# A minibinder for the sulfur carrier protein ThiS

A phenylalanine is the only aromatic residue in the site considered here on ThiS, a bacterial sulfur carrier protein. The site also includes aliphatic side chains on strands, several arginines and the C-terminal tail. The binder has 92 residues. All structures and effects on binding described here come from computation, with no experiment behind them.

Target sequence: MALVRLPRSLVDLFPALPRQAEVPDVGTVAELVASLDARWPGLRDRLCDEGPALREHINVFVDGERSGLSAPLRPDSVVIVLPAVAGG

Starting binder: DSKRYYAAEITRGGRIMTAAIVIDDKGNVTIILADAKDRYTVSAKKVKKIKDLADVVVAILKKVLGEDVDPKNVTVRPDPDDPDWLIITIND

Predicted structure:
């Protein structure tokens, strides 16, 4: 199972979305995002544009490496989602 | 042989930054600022507690952003709702 860590700013927008979620049976970041969106509809739109690509203000790290949607995941990968936060 | 993974929110004045932090089983600390293109690895002899990261944060801010920060002004605390999410505050 991949483990996803989500920022508070994202969690606050979705009822019952946890700060961290275990996601089974995903081999890429794109599959992980699709799986999350199936459980919490609308989450993909917050993470990705129409292309699809990660939105410019969304950073994804797989096992400590900055990664895009095509990046592979191991069964025990740790995925951290970090939005850029502007002070104003 | 296992790594520890943290997410961090780093604040200084009104500026807020986010980072991924990886600590490996050899004591190396890698910090990747979300808005920066570069990653930085600092060898840490003994990162036993998250508060030991203050010196690492200071080193990364100098290296990446050219900012001088006194480690005494850096507080590292876990988010009470998620202990692997760190709140790092620079009070200067």

In the starting model, binder A20 and I32 rest on that phenylalanine, target F61. Binder W85 lies against target P7, R19 and L82, and nearby aspartates pair with target R5, R8 and R19. Each candidate makes one or more swaps in the current lead, the best design up to that point, and is compared with it.

## Candidate 1: A20V

A20V brings a large predicted gain in affinity. On the binder's second strand, alanine reaches only target F61, whereas valine also meets I80 and L82. Its branched side chain suits a strand and probably fills space over this hydrophobic patch. The candidate becomes the current lead.

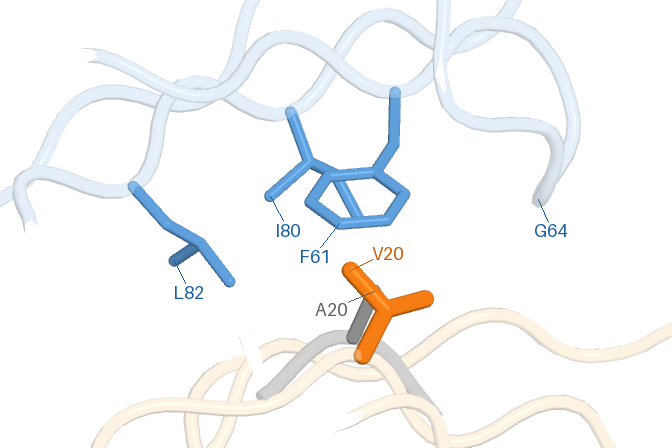
A20V beside target F61, G64, I80 and L82, with the old side chain gray, the new one orange and target residues blue. Only one of the repeated predictions is pictured each time, with dashes for its possible hydrogen bonds; only those that persist from model to model count as bonds in the text.

## Candidate 2: Y5D/A34S/D35E

With Y5D/A34S/D35E, predicted affinity falls sharply. In the lead, binder Y5 lies against target D63, G64 and V78, while loop residues A34 and D35 only graze the target. The candidate cannot be placed reliably, so its contacts are unknown. Trading a ring for a carboxylate near target D63 could be costly, but no swap is tested alone. All are dropped.

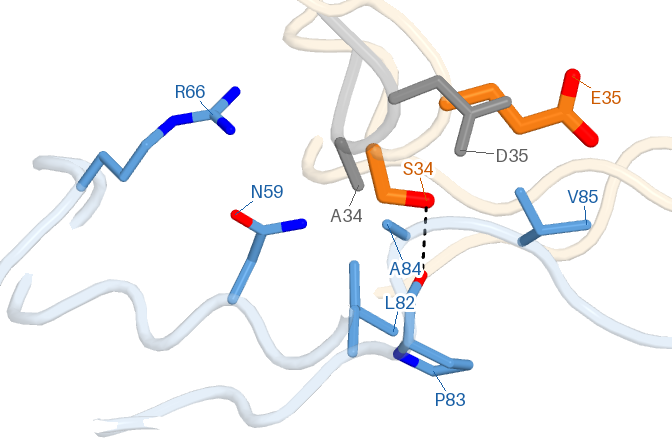
A34S and D35E near target N59, R66, L82, A84 and V85.

## Candidate 3: D1Y/T18Y/L33Q

D1Y/T18Y/L33Q is expected to reduce affinity. On the second strand, tyrosine 18 touches target L82 and P83 but lacks the threonine's hydrogen bond to the P83 backbone. Binder Q33 keeps a backbone bond to target R66, and Y1 finds no lasting partner. The ring at 18 may be too bulky, though the cause is not isolated. The lead stands.

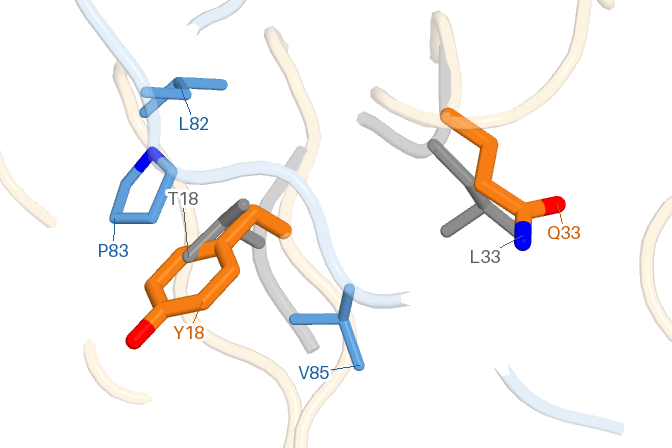
T18Y and L33Q with target L82, P83 and V85.

## Candidate 4: D38P

D38P gives a predicted loss and is set aside. Neither residue holds a contact with the target, so the interface offers no explanation. Proline may restrict the shape of this binder loop.

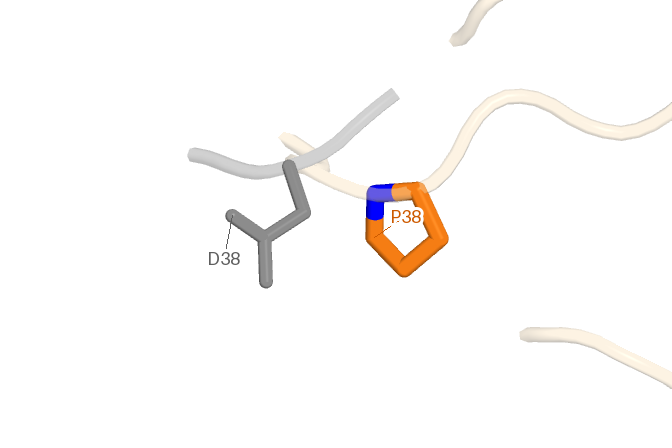
D38P, with the old binder laid onto the new pose and no target residue close enough to draw.

## Candidate 5: R39E/Y40P/D84G

Predicted affinity rises with R39E/Y40P/D84G. These loop swaps remove the salt bridges from binder R39 to target E65 and from binder D84 to target R5, while position 40 stays off the interface. Elsewhere, binder A7 settles on target I80, and binder D82 replaces D79 as a partner of target R19.

A better overall seating may outweigh the lost bridges, which often contribute little when exposed to water. The swaps go forward together.

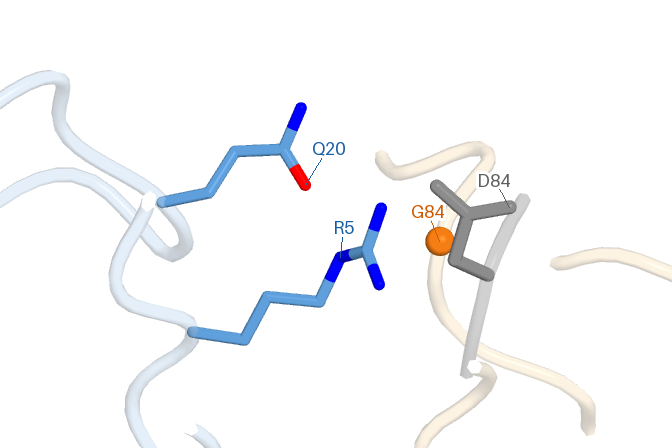
D84G next to target R5 and Q20.

## Candidate 6: W85L

For W85L, the result is a predicted loss. The tryptophan, on the binder's sixth strand, spans target R5, L6, P7, R19 and L82. Leucine merely brushes R8 and R19, and binder A7 loses target I80. A broad ring can lie against both proline and arginine side chains, and leucine appears too small to replace it. W85 stays.

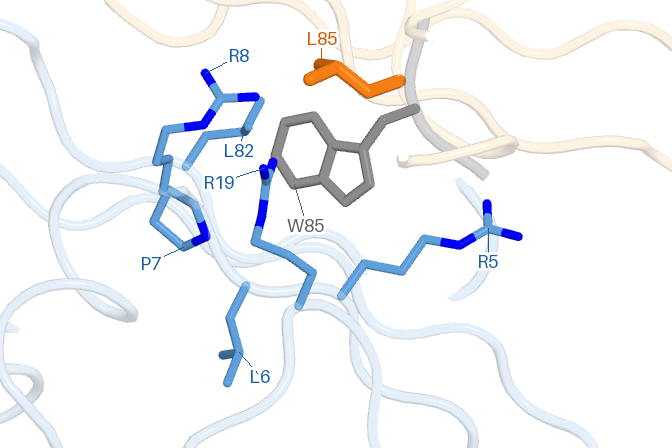
W85L among target R5, L6, P7, R8, R19 and L82.

## Candidate 7: A19Q/L33Q/A36I

A19Q/L33Q/A36I lowers predicted affinity. Binder Q19 takes up contacts with target L82 and the P83 backbone, I36 makes a backbone bond to target R66, and position 33 remains marginal. Binder I21 now covers target F61, I80 and L82, while T18 and V20 lose packing. The second strand seems to have slipped along the target into a poorer fit. None of the swaps is kept.

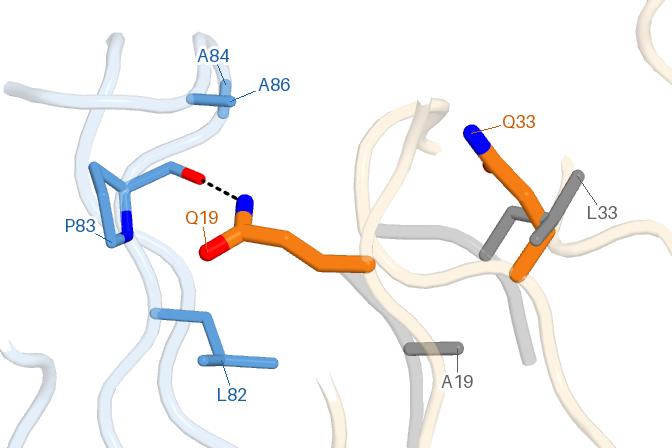
A19Q and L33Q near target L82, P83, A84 and A86.

## Candidate 8: E9R/R15W/D82M

A large predicted loss follows E9R/R15W/D82M. On the binder's first strand, R9 puts a positive charge close to target R8. Loop residue M82 still touches target R19 but cannot form the aspartate's salt bridge, and W15 has no stable contact. Binder W85 also loses target R5 and L6. Repulsion is a plausible contributor, and the lead is unchanged.

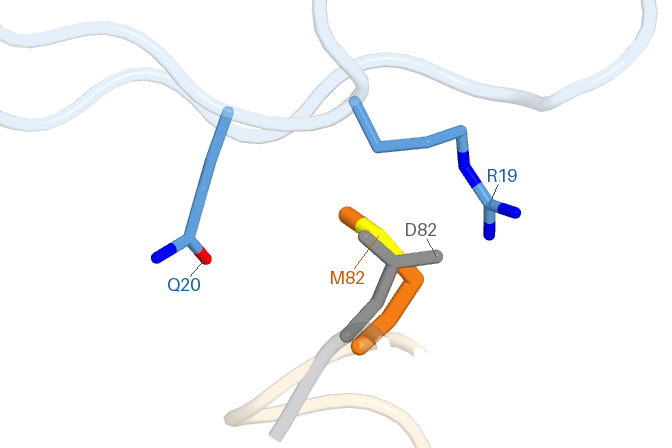
D82M beside target R19 and Q20.

## Candidate 9: D35M

D35M is expected to enhance affinity. The aspartate's backbone bond to target R66 disappears, and methionine only skims target A84. However, binder I16 gains target A86, and binder K37 bonds to the backbone of target E56. An uncharged residue may let this loop settle better beside the nonpolar tail, since the direct contact explains little. This is the new lead.

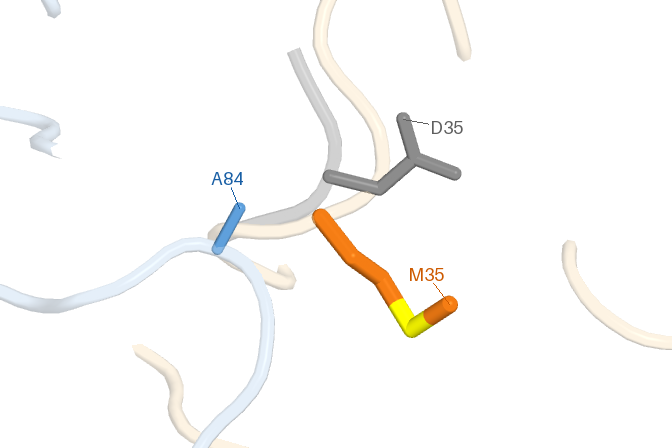
D35M next to target A84.

## Candidate 10: E9V/V20I/A34L

Predicted affinity drops steeply with E9V/V20I/A34L, and the model finds no dependable binding position. In the lead, binder E9 pairs with target R19, V20 covers target F61 and I80, and A34 nestles against target N59, F61 and L82. The swaps remove a complementary charge and enlarge side chains that may already fit snugly. Either effect could matter, and the candidate is discarded.

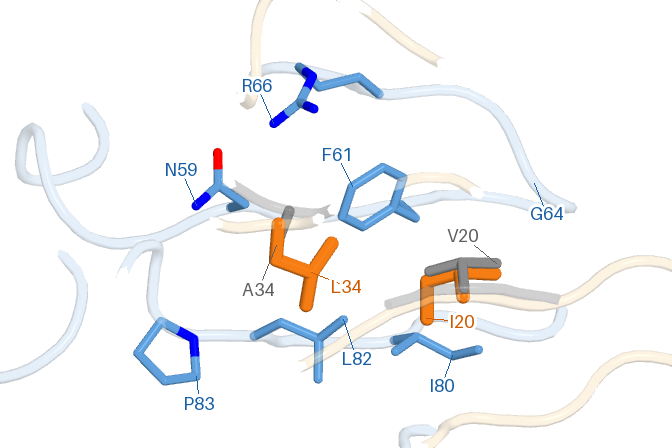
A34L and V20I laid onto the earlier design's pose, near target N59, F61, R66, I80 and L82.

## Candidate 11: V20K/V22Y/K37D

V20K/V22Y/K37D is expected to reduce affinity greatly. Its pose is too uncertain to read contacts from. Lysine would bring a charge to target F61 and I80, a likely penalty on a hydrophobic surface. Tyrosine adds bulk near target G64, and aspartate replaces a lysine that contacts target E56 and R66. Their shares cannot be separated, and the lead holds.

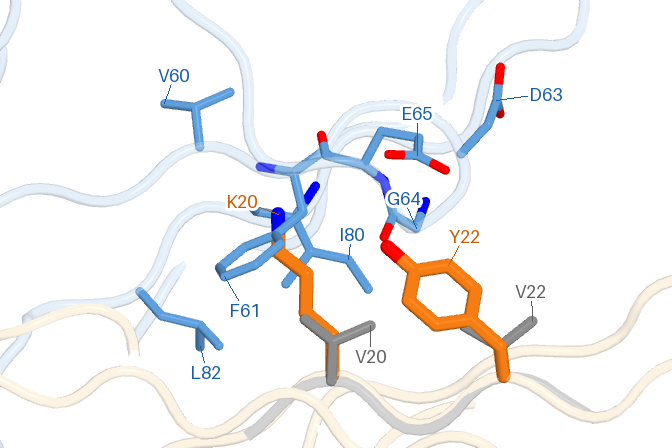
V20K and V22Y laid onto the earlier design's pose, near target F61, G64, I80 and L82.

## Candidate 12: V42P

Predicted affinity falls with V42P. Neither side chain engages the target, but proline lacks the amide hydrogen used in strand pairing and may distort the binder's fourth strand. Binder L33 and A34 lose their backbone bonds to target R66, and I16 leaves target A86, although A34 gains a backbone bond to target V85. Valine is retained.

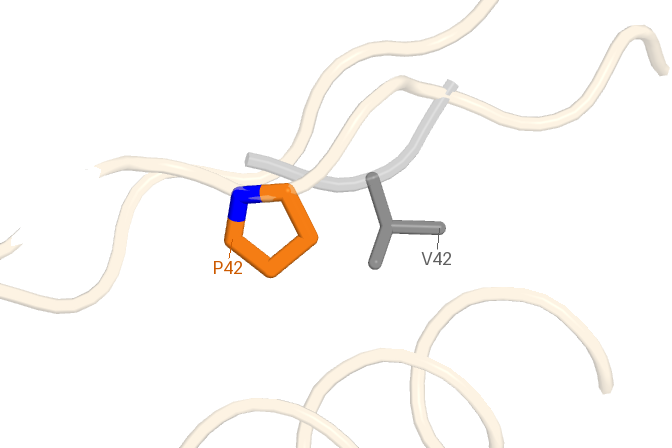
V42P, with no target residue near enough to be shown.

## Candidate 13: T18A/K37G/V58A

T18A/K37G/V58A yields a predicted gain. Alanine 18 stays against target L82 and P83 without the threonine's hydrogen bond, so that bond appears dispensable. Glycine 37 gives up target E56 and most contact with R66, while helix position 58 is off the interface.

Binder A34 and M35 now make backbone bonds to target V85 and N59, respectively, and binder E9 bonds to the backbone of target R8. Smaller residues may allow a closer approach, though the credit belongs to the set. It becomes the current lead.

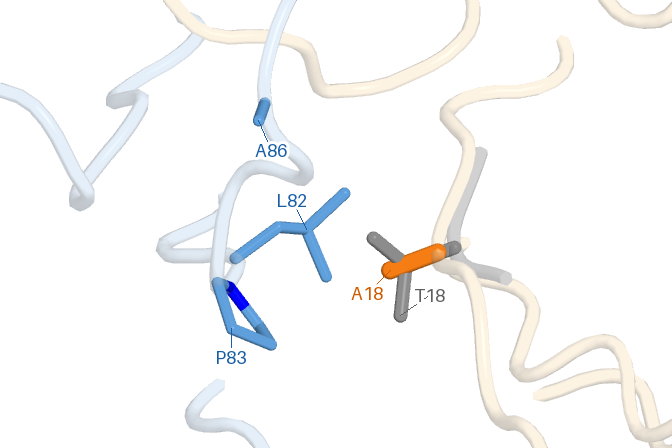
T18A beside target L82, P83 and A86.

## Candidate 14: N73D

N73D leaves predicted affinity about the same. This binder loop position makes no sustained target contact with either residue, which fits the lack of effect. The swap is not adopted.

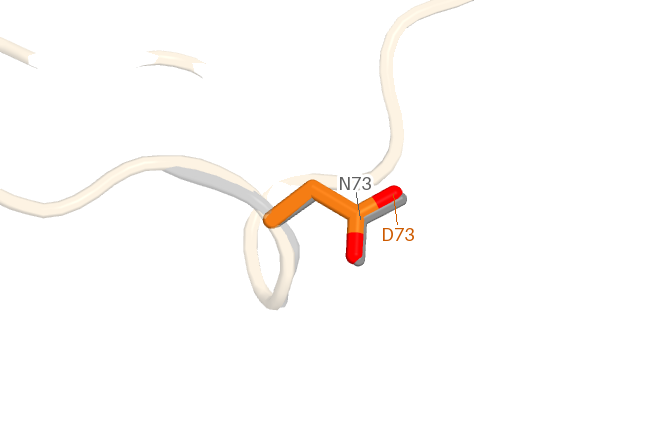
N73D, with no target residue in drawing range.

## Candidate 15: W85Y

The outcome of W85Y is a large predicted loss. Tyrosine keeps target R5 and R19 and bonds to the L6 backbone, but no longer covers P7 or L82. Binder A7 loses target I80, and binder E9 loses its links to the target R8 backbone and R19. Together with W85L, this suggests that the site needs the full breadth of tryptophan, which remains in place.

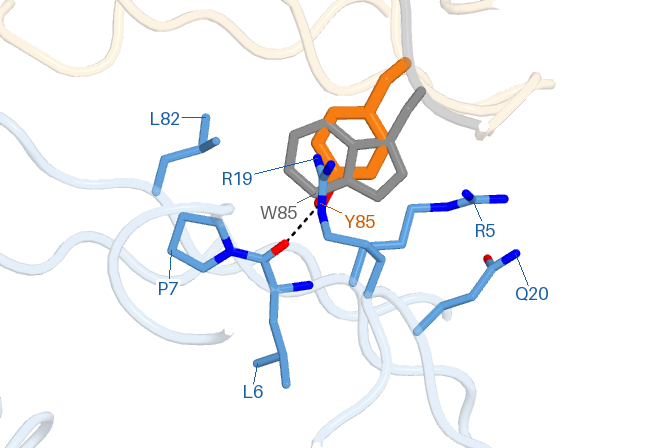
W85Y among target R5, L6, P7, R19, Q20 and L82.

## Candidate 16: R4E/A7G/D82N

Little changes in predicted affinity with R4E/A7G/D82N. Binder position 4 stays out of contact, G7 barely reaches target I80, and N82 touches target R19 without a salt bridge. A new bond from binder W85 to the R19 backbone may compensate. The charge at 82 looks optional in this setting, and the lead is kept.

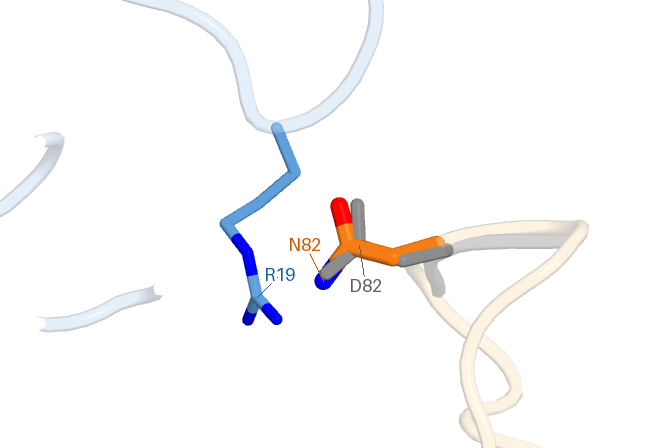
D82N next to target R19.

## Candidate 17: D1S/I32T/P83D

D1S/I32T/P83D is roughly neutral for predicted affinity. On the binder's third strand, threonine rests on target F61 as isoleucine does, perhaps because both are β-branched. Binder position 83 still only grazes target R5 and Q20, and position 1 remains free. The swaps are not carried forward.

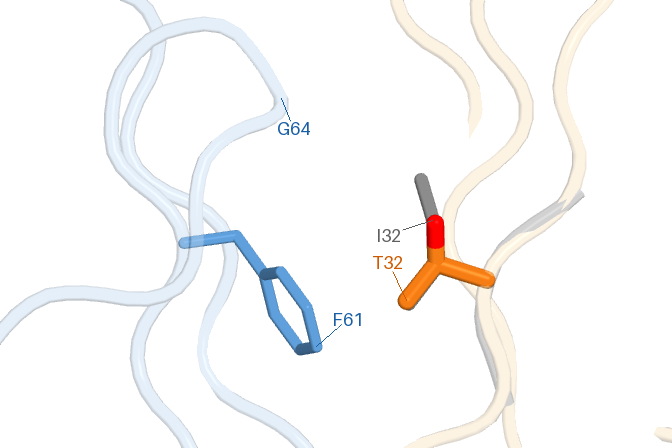
I32T beside target F61 and G64.

## Candidate 18: D38P

Applied to the current lead, D38P brings a predicted loss. Binder D38 now has a backbone bond to target R66, which passes to G37 after the swap. Binder M35 loses target V85, and A36 loses its backbone bond to target G87. Proline was also unfavorable when position 38 had no contact, so a constrained loop is the likelier common cause. D38 stays.

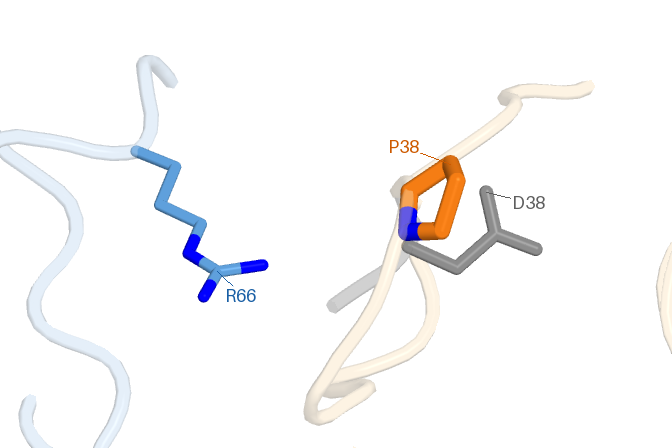
D38P near target R66.

## Candidate 19: E9M/M17H/D79Y

With E9M/M17H/D79Y, predicted affinity falls a long way. Binder E9 forms salt bridges with target R8 and R19, whereas methionine engages neither. H17 makes no lasting contact, and Y79 leans on target R19. Binder A34 and M35 also lose their backbone bonds to target V85 and N59. Removing acids beside the arginines is a likely cause, though unproven, and the swaps are dropped.

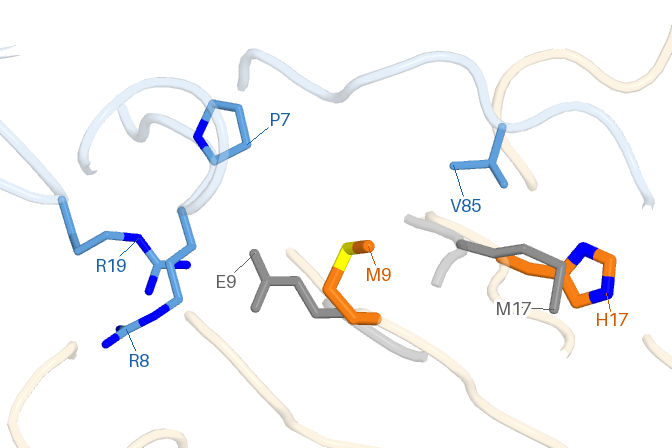
E9M and M17H with target P7, R8, R19 and V85.

## The final design

Candidate 13 is the best overall, carrying T18A/A20V/D35M/K37G/R39E/Y40P/V58A/D84G. Its predicted affinity is far above that of the start, and its interface is modelled with confidence.

Final binder: DSKRYYAAEITRGGRIMAAVIVIDDKGNVTIILAMAGDEPTVSAKKVKKIKDLADVVAAILKKVLGEDVDPKNVTVRPDPDDPGWLIITIND

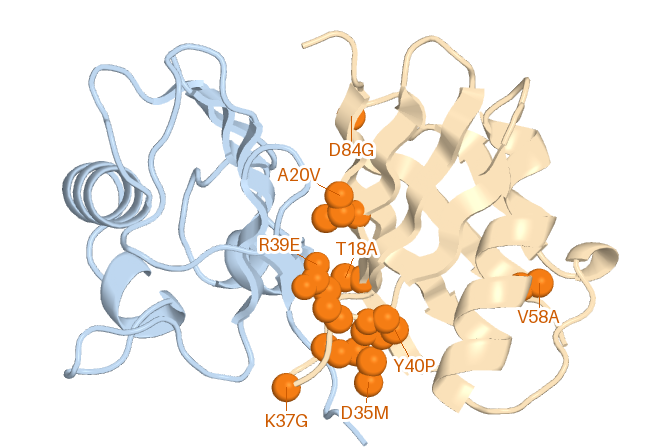
The final complex, with the target pale blue, the binder pale orange and side chains that differ from the start as orange spheres.

## What ThiS wants from a binder

The predictions favor compact nonpolar residues over target F61, I80 and L82. Valine at binder position 20 has the clearest support, flanked by alanines at 18 and 34, while position 32 appears to accept isoleucine or threonine. Binder Y5 covers target D63, G64 and V78, although its role is never isolated.

Beside the target's arginines, the models prefer tryptophan at binder position 85 and, less certainly, glutamate at 9 to pair with target R8 and R19. Every candidate that replaces E9 shows a large predicted loss, always alongside other swaps. Binder loop 34–38 supplies backbone hydrogen bonds to target N59, R66, V85 and G87, with methionine favored over aspartate at 35.

The predictions argue against leucine or tyrosine at binder position 85 and proline at 38 or 42. Evidence from combined swaps also warns against a charge at 20, extra bulk at 18 or 34, and a positive residue facing target R8.